Interviewer: What is the target, and where does the binder sit?

Designer: It is DD394_05130, a bacterial nucleoid-associated protein. The site combines methionine-rich helical surfaces with a nearby loop.

Interviewer: The target sequence is MQRQIMKQMQKMQNDLASAQKELESATVEGVAGGGAVKVVVTGAQIVKSISISKDAVDPDDMGVLEDLVLVAINDGLEKSRELSSNRMGRVAAGLNLPPGLF

The starting design, a 64-residue minibinder, is SPNRALLRLPAKARTVVDEMPNADELYRLLDEAARYAEAGNTPNGIRVLRKALDKIIARLEAAS

Predicted complex (target, then binder):
């Protein structure tokens, strides 16, 4: 059994565990309507909160609010995917993998 | 995708996996993690990859 192989596998497991914990606590903000709708999303792609300004609300046309919420959520999810991809890039770099794999 | 590079095992670790009695299960988990990574679902990719690594590490520890 090669001890070097086991050490490499254990390092990868520890780095992934650390990355998962960091992603679960890290947040990004999706926005729409100049900030009238804001969505907080974790690095694990979980929506934590939504903030809606009264400026985003037209009671006679709820479709406007629905569109703004969709834009804000998708913006937040896009930023969350970028955050998690970048964190996984640091795991690969720590394992001394070729950079051209990104 | 960049995330797929992180889901590849070192070449020497693949030799160990090939000799394990549950090698088919391990390769299915690695394929699932790769599919999550391709879809941009990094959190589930990490979860599944860690599951596969736990099994490999447990086997290496038992063999040492």
């Amino acid at each position: 059994m090669q001890r070097q192989i086991m050490k490499q596998m254990q390092k990868m497991q520890n780095d992934l565990a650390s990355a998962q914990k960091e992603l679960e606590s890290a947040t990004v903000e999706g926005v729409a309507g100049g900030g009238a709708v804001k969505v907080v999303v974790t690095g694990a792609q979980i929506v934590k909160s939504i903030s809606i300004s009264k400026d985003a609300v037209d009671p006679d046309d709820m479709g406007v609010l629905e569109d703004l919420v969709l834009v804000a959520i998708n913006d937040g999810l896009e930023k969350s995917r970028e955050l998690s991809s970048n964190r996984m890039g640091r795991v690969a770099a720590g394992l001394n993998l070729p950079p051209g794999l990104f | 995708s960049p995330n797929r590079a992180l889901l590849r095992l070192p070449a020497k670790a693949r030799t160990v996996v090939d000799e394990m009695p549950n090698a088919d299960e391990l390769y299915r988990l690695l394929d699932e993690a790769a599919r999550y990574a391709e879809a941009g679902n990094t959190p589930n990719g990490i979860r599944v990859l860690r599951k596969a690594l736990d099994k490999i590490i447990a086997r290496l520890e038992a063999a040492s």

What kind of evidence do we have?

Designer: All structures and outcomes here come from computation, with nothing measured at the bench. Each round makes substitutions in the parent, the best binder so far, which initially meets the target mainly through its first and third helices.

Interviewer: What comes of leucine in place of Pro2, asparagine in place of Leu6 and isoleucine in place of Glu61?

Designer: The variant ranks worse, with no reliable pose. In the parent, Leu6 rests against target Met88, Val91 and Ala92, a greasy patch that probably suits asparagine poorly. Isoleucine also cannot make Glu61's hydrogen bond to target Gln10.

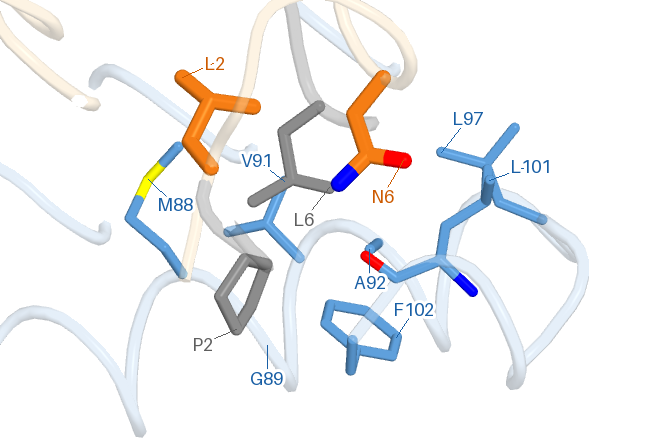
Asparagine at 6 and leucine at 2, overlaid on the parent's pose near target Met88, Val91 and Ala92, with old side chains gray, new ones orange and target residues blue. The close-ups each come from a single predicted structure, whose polar contacts are dashed; the discussion ignores those that don't recur across predictions.

Interviewer: And proline in place of Ala13, asparagine in place of Thr42 and arginine in place of Ile46?

Designer: Computed binding goes down sharply, and the placement becomes uncertain. Proline may disrupt the first helix, while arginine brings charge to where Ile46 meets target Leu16, Gln20 and Met88. Thr42 also leans on that methionine.

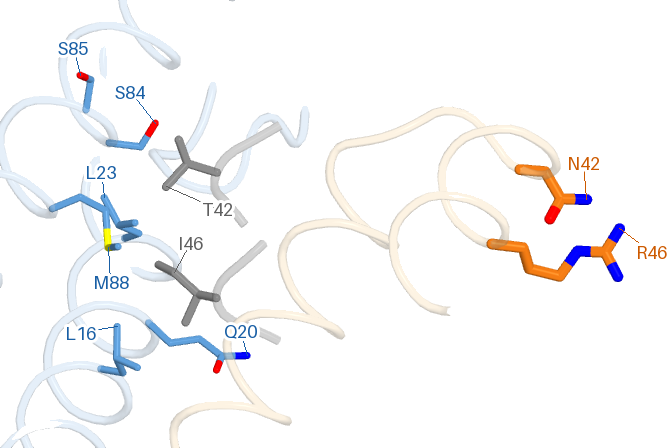
Arginine at 46 and asparagine at 42, overlaid on the parent's pose beside target Leu16, Gln20 and Met88.

Interviewer: How about glycine in place of Ala5, arginine in place of Lys12 and serine in place of Asn41?

Designer: That scores below the parent and docks ambiguously. Of the original residues, only Lys12 has a firm contact, with target Ile5, so the contacts explain little.

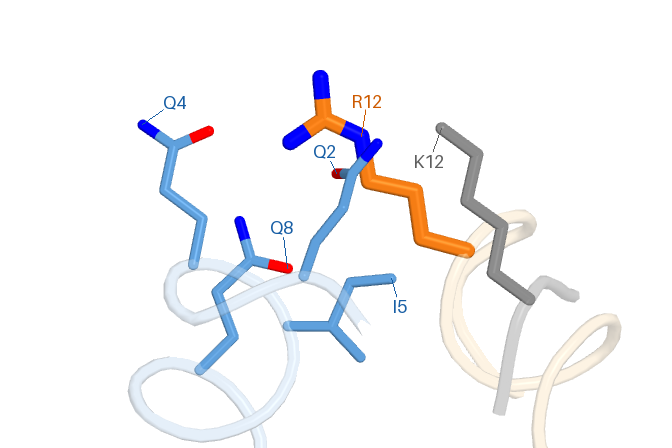
Arginine at 12 near target Ile5 and Gln8.

Interviewer: In the third helix, what about histidine in place of both Leu53 and Ile57, and methionine in place of Leu60?

Designer: The set is predicted to be very damaging, and no dependable complex emerges. The parent's residues form a nonpolar stripe along target Met1, Met6, Met9 and Met12. Polar histidine rings plausibly fit those methionines badly.

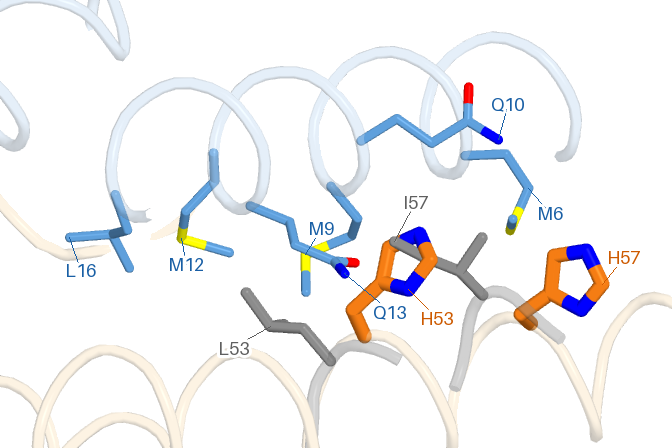
Histidines at 53 and 57 facing target Met9, Gln10, Met12 and Gln13.

Interviewer: Suppose we have asparagine in place of Leu9, serine in place of Pro43 and glutamate in place of Leu60?

Designer: It ranks far worse, without a trustworthy pose. Leu60 covers target Met1 and Met6, where a charge could be costly. But Pro43, against target Ala44, and Leu9, grazing target Met9, turn polar too, so the cause stays open.

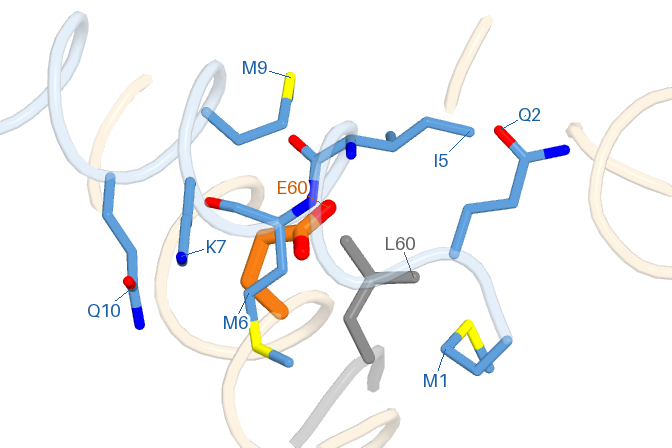
Glutamate at 60, overlaid on the parent's pose near target Met1 and Met6.

Interviewer: What happens with glutamate in place of Ser1, phenylalanine in place of Leu49 and histidine in place of Arg50?

Designer: Computed binding goes down, and the binder's position is unclear. The parent's Arg50 hydrogen-bonds to target Gln13 and Gln20, and Leu49 touches target Leu16. Stiff rings may fit here less easily, though that is an inference.

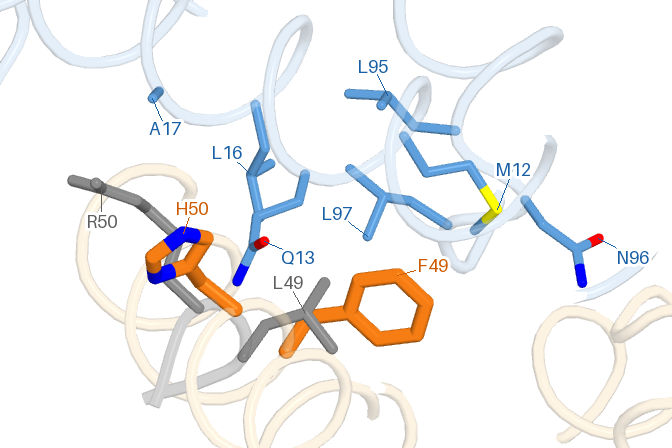
Histidine at 50 and phenylalanine at 49 near target Gln13, Leu16 and Ala17.

Interviewer: And histidine in place of Arg8, aspartate in place of Lys12 and tyrosine in place of Ile57?

Designer: This scores below the parent. His8 reaches target Pro98, and Asp12 adds target Met1 to its Ile5 contact. Tyr57 gains target Met6 and Gln13 but leaves Met9, while binder Arg50 loses its hydrogen bonds to Gln13. The bulky ring may unsettle that face.

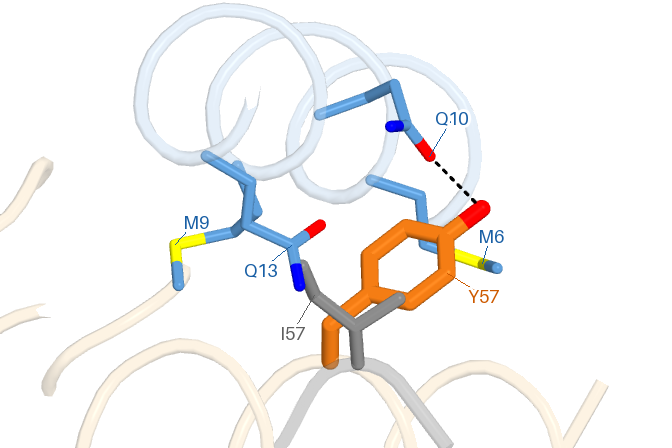
Tyrosine at 57 among target Met6, Met9, Gln10 and Gln13.

Interviewer: What about methionine in place of Leu9, tyrosine in place of Lys12 and valine in place of Ile56?

Designer: Computed binding goes up, and all three carry into a new parent. The pose shifts. Where Leu9 only skimmed the surface, Met9 reaches target Met12, Leu16 and Leu95. Tyr12 trades target Ile5 for Gln8, Met9, Met12, Leu97, Pro98 and Leu101, and Val56 stays on target Met9. The added nonpolar burial probably outweighs binder Leu6 leaving target Val91 and Ala92, though no substitution is tested alone.

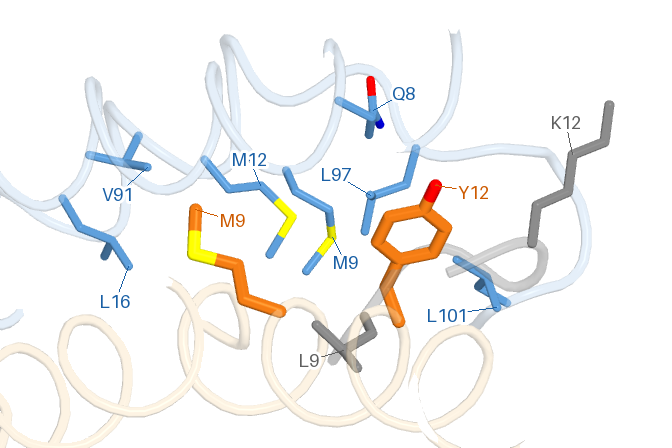
Tyrosine at 12 and methionine at 9 near target Met12, Leu16 and Leu97, with the old binder overlaid on the new pose.

Interviewer: How does that parent take aspartate in place of both Asn3 and Asn41, with glycine in place of Ala5?

Designer: The variant ranks far worse and has no convincing pose. Asn3 and Ala5 both touch target Met88 in the parent, and Asn41 brushes target Gln45. Glycine might loosen the helix, but the charges could matter too.

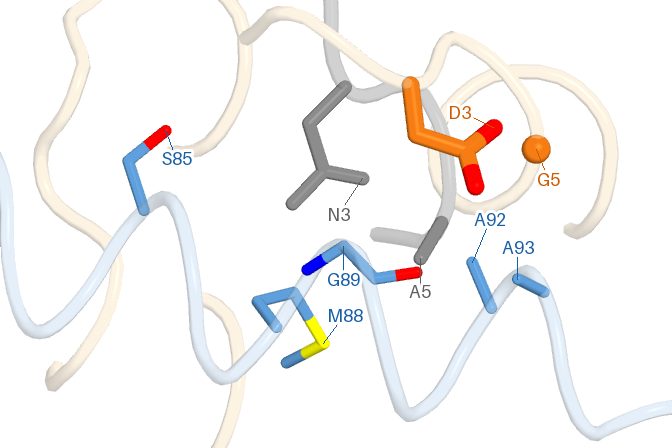
Glycine at 5 and aspartate at 3 near target Ser85, Met88 and Ala92.

Interviewer: What of isoleucine in place of Asn3, tyrosine in place of Ala13 and leucine in place of Glu61?

Designer: They are predicted to be damaging together. Ile3 and Leu61 keep the old partners, target Met88 and Met6. Tyr13 gains target Ile5 and Met9, but the binder's Arg8, Met9 and Tyr12 all lose contacts, suggesting that the ring displaces its neighbors.

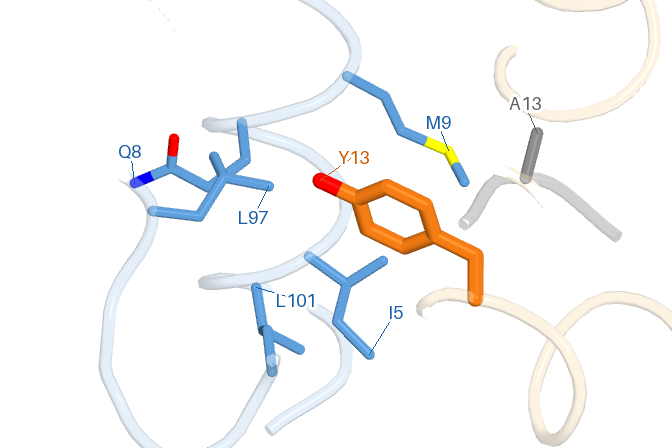
Tyrosine at 13 near target Ile5 and Met9, with the old binder overlaid on the new pose.

Interviewer: And methionine in place of Ala5, serine in place of Pro43 and tyrosine in place of Leu49?

Designer: Computed binding goes down. Ser43 still meets target Ala44, and Tyr49 extends from target Leu16 to Met12 and Leu101. However, the pose moves, position 5 leaves target Met88 and Ala92, and binder Met9 loses target Met12 and Leu16. Tyrosine may be competing for its space.

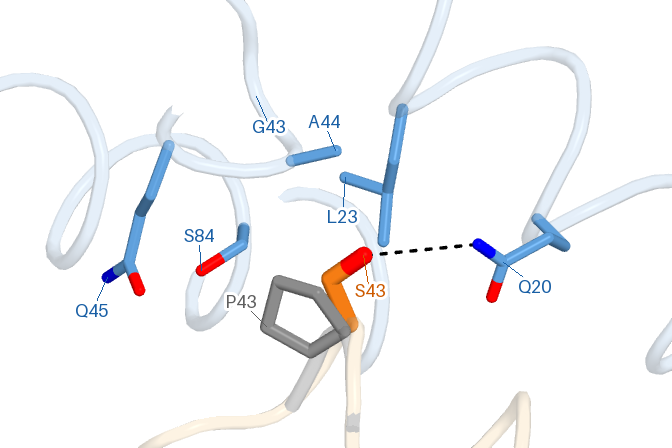
Serine at 43 beside target Gly43, Ala44 and Gln45.

Interviewer: What about lysine in place of Asn3, and alanine in place of both Ile46 and Arg50?

Designer: It ranks about the same, and the parent stays. Lys3 leaves target Met88, Ala46 retains only target Gln20, and Ala50 cannot make the hydrogen bonds to target Gln13 and Gln20. Those contacts apparently contribute less than their appearance suggests.

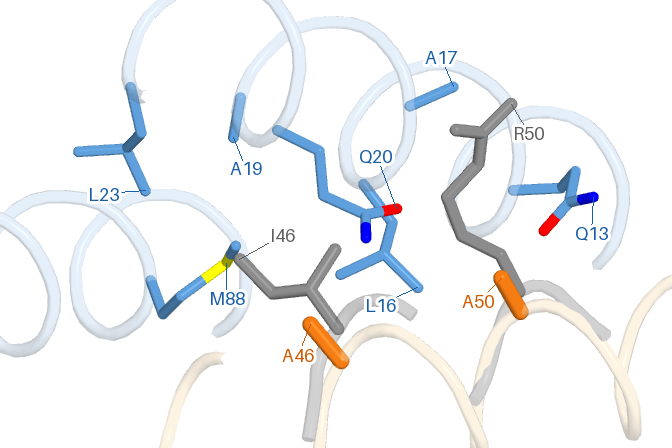
Alanines at 46 and 50 opposite target Gln13, Leu16 and Gln20.

Interviewer: Suppose it has lysine in place of both Leu6 and Leu60, and methionine in place of Leu53?

Designer: That scores far below the parent, with the docking unresolved. Leu6 lies on target Met88, Leu60 on Gln2 and Met6, and Leu53 on Met12 and Gln13. Charges against methionines seem likelier culprits than the milder change at 53.

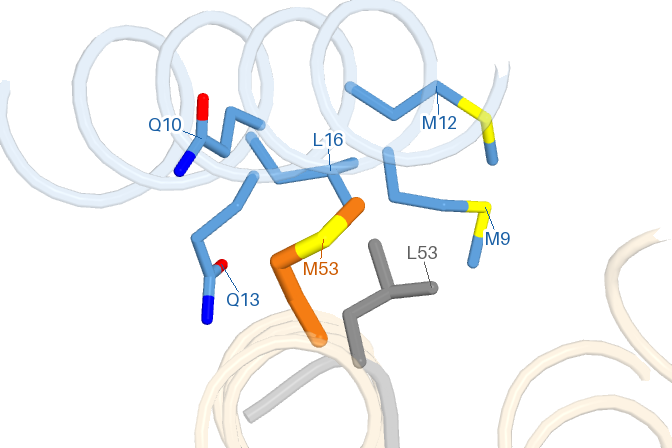
Methionine at 53, overlaid on the parent's pose near target Met12 and Gln13.

Interviewer: What follows from proline in place of Ser1, with aspartate in place of both Asn3 and Asn41?

Designer: Computed binding goes up markedly, making this the parent. Pro1 has no stable partner, Asp3 stays on target Met88, and Asp41 still brushes target Gln45. Binder Arg8 gains a hydrogen bond to the target's Leu97 backbone, and Val16 reaches target Met9. Aspartate may steady the start of a helix, but the contacts explain little. Both aspartates also appeared in a far worse variant, with Gly5 and without Pro1, so context matters.

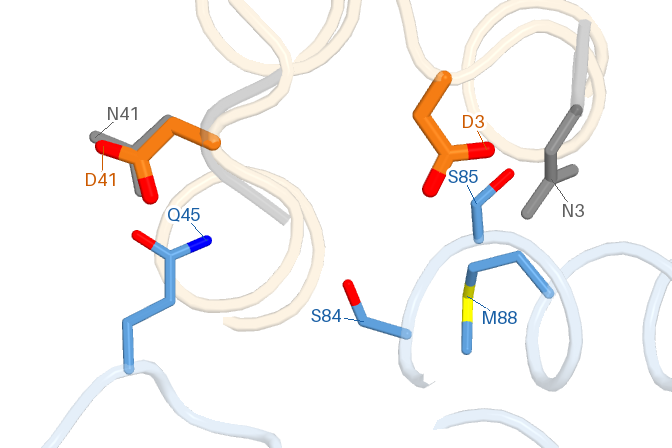
Aspartates at 3 and 41 near target Gln45, Ser85 and Met88, with the old binder overlaid on the new pose.

Interviewer: And glycine in place of Ala5, valine in place of Ala13 and glutamate in place of Lys51?

Designer: The combination is predicted to be strongly damaging, leaving no credible pose. Only Ala5 has a steady contact in the parent, with target Met88, so the binder's own fold may be involved.

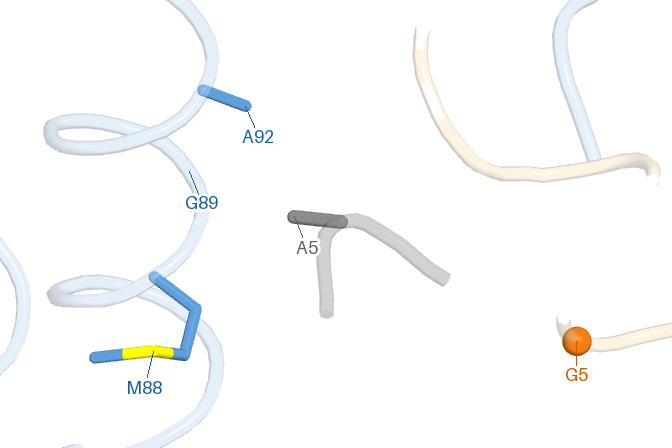
Glycine at 5, overlaid on the parent's pose near target Met88 and Ala92.

Interviewer: How about asparagine in place of Asp3, glutamate in place of Arg4 and aspartate in place of Pro21?

Designer: It ranks far worse. Asn3 keeps target Met88, positions 4 and 21 remain off the interface, and binder Leu60 loses target Ile5. That hardly accounts for the drop, which may reflect altered charge or helix stability.

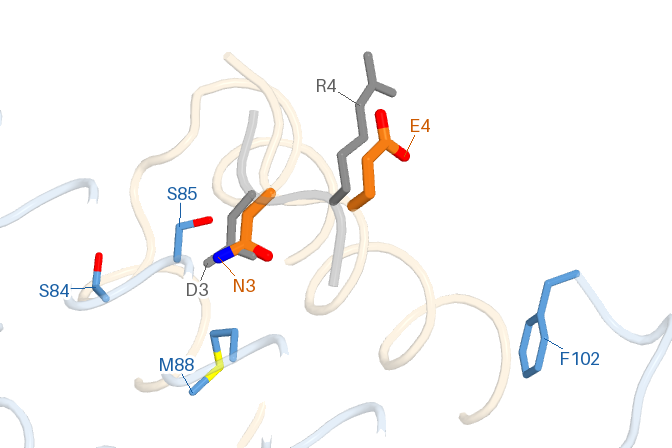
Asparagine at 3 and glutamate at 4 near target Ser85, Met88 and Phe102.

Interviewer: What about glycine in place of Ala5, isoleucine in place of Pro10 and valine in place of Ala13?

Designer: This scores above the parent and replaces it. Gly5 loosens its contact with target Met88, Val13 gains target Met12, and binder Tyr12 now hydrogen-bonds to target Gln8. Ile10, like the proline, has no steady partner. Gly5 and Val13 fared much worse alongside Glu51, so removing the proline may help the helix, keeping Lys51 may matter, or both.

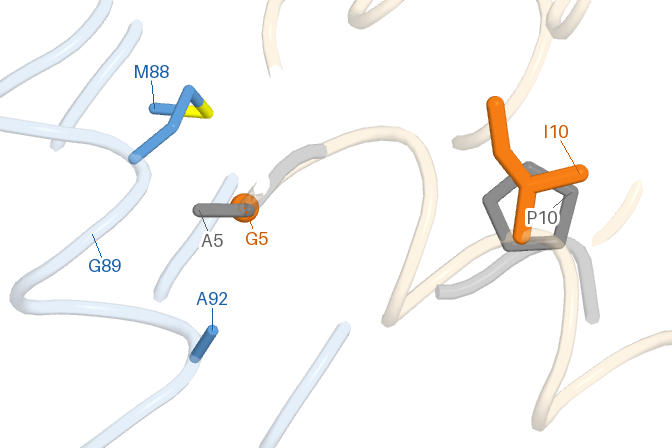
Glycine at 5 and isoleucine at 10, with target Met88, Gly89 and Ala92.

Interviewer: And phenylalanine in place of Met9, with arginine in place of both Glu38 and Asp54?

Designer: Computed binding goes down steeply. Phe9 keeps methionine's partners, target Met12, Leu16, Met88, Val91, Ala92 and Leu95, though a rigid ring may fit less well. Arg54 lacks aspartate's hydrogen bond to target Gln13, and position 38 stays clear of the target. The added positive charge could also contribute.

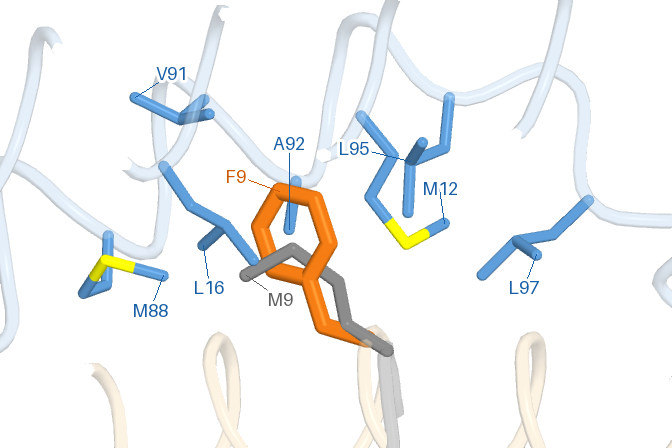
Phenylalanine at 9 among target Met12, Leu16, Met88 and Leu95.

Interviewer: What comes of isoleucine in place of Leu7, lysine in place of Leu53 and phenylalanine in place of Leu60?

Designer: The result scores far below the parent. Lys53 keeps leucine's partners and adds hydrogen bonds to target Gln13 and the Met12 backbone, but these probably cannot repay burying a charge. Ile7 loses target Phe102, Phe60 loses target Ile5, and the binder's Leu6 and Met9 both leave target Met88.

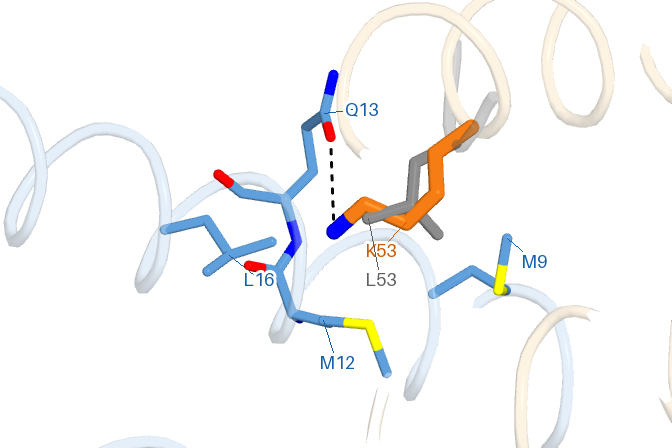
Lysine at 53 against target Met9, Met12, Gln13 and Leu16.

Interviewer: Which design is best overall?

Designer: The parent carrying Pro1, Asp3, Gly5, Met9, Ile10, Tyr12, Val13, Asp41 and Val56. It ranks far better than the start and has a confidently predicted interface.

Its sequence is PPDRGLLRMIAYVRTVVDEMPNADELYRLLDEAARYAEAGDTPNGIRVLRKALDKVIARLEAAS

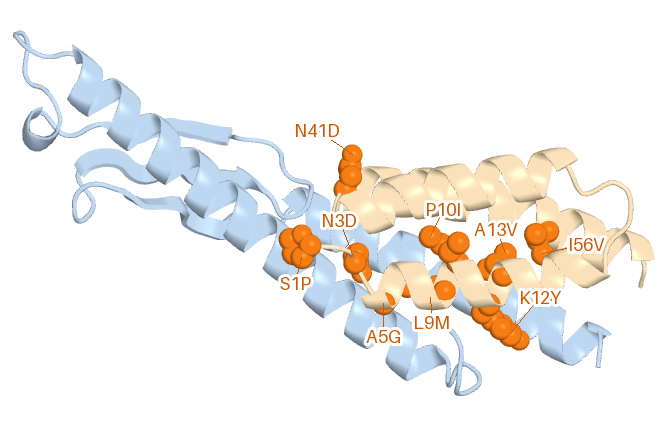
The final complex, with the target pale blue, the binder pale orange and side chains that differ from the start as orange spheres.

Interviewer: So what does this target want from a binder?

Designer: The predictions favor nonpolar coverage of its methionines and leucines, although grouped substitutions leave individual roles inferred. On the binder's first helix, that means flexible methionine at 9 between target Met12, Leu16, Met88 and Leu95, tyrosine at 12 against target Leu97, Pro98 and Leu101, and leucine at 6 on target Met88. On the third, they favor aliphatic residues at 49, 53, 56, 57 and 60, following the target helix from Leu16 back to Ile5.

Asp54 supplies a hydrogen bond to target Gln13, while the long side chains at 46 and 50 appear dispensable. Aspartates at 3 and 41 and glycine at 5 depend on their company. The predictions argue against polar or charged residues at 6, 53 and 60, and against aromatic rings at 9, 13, 49, 57 and 60, even when they bring new contacts.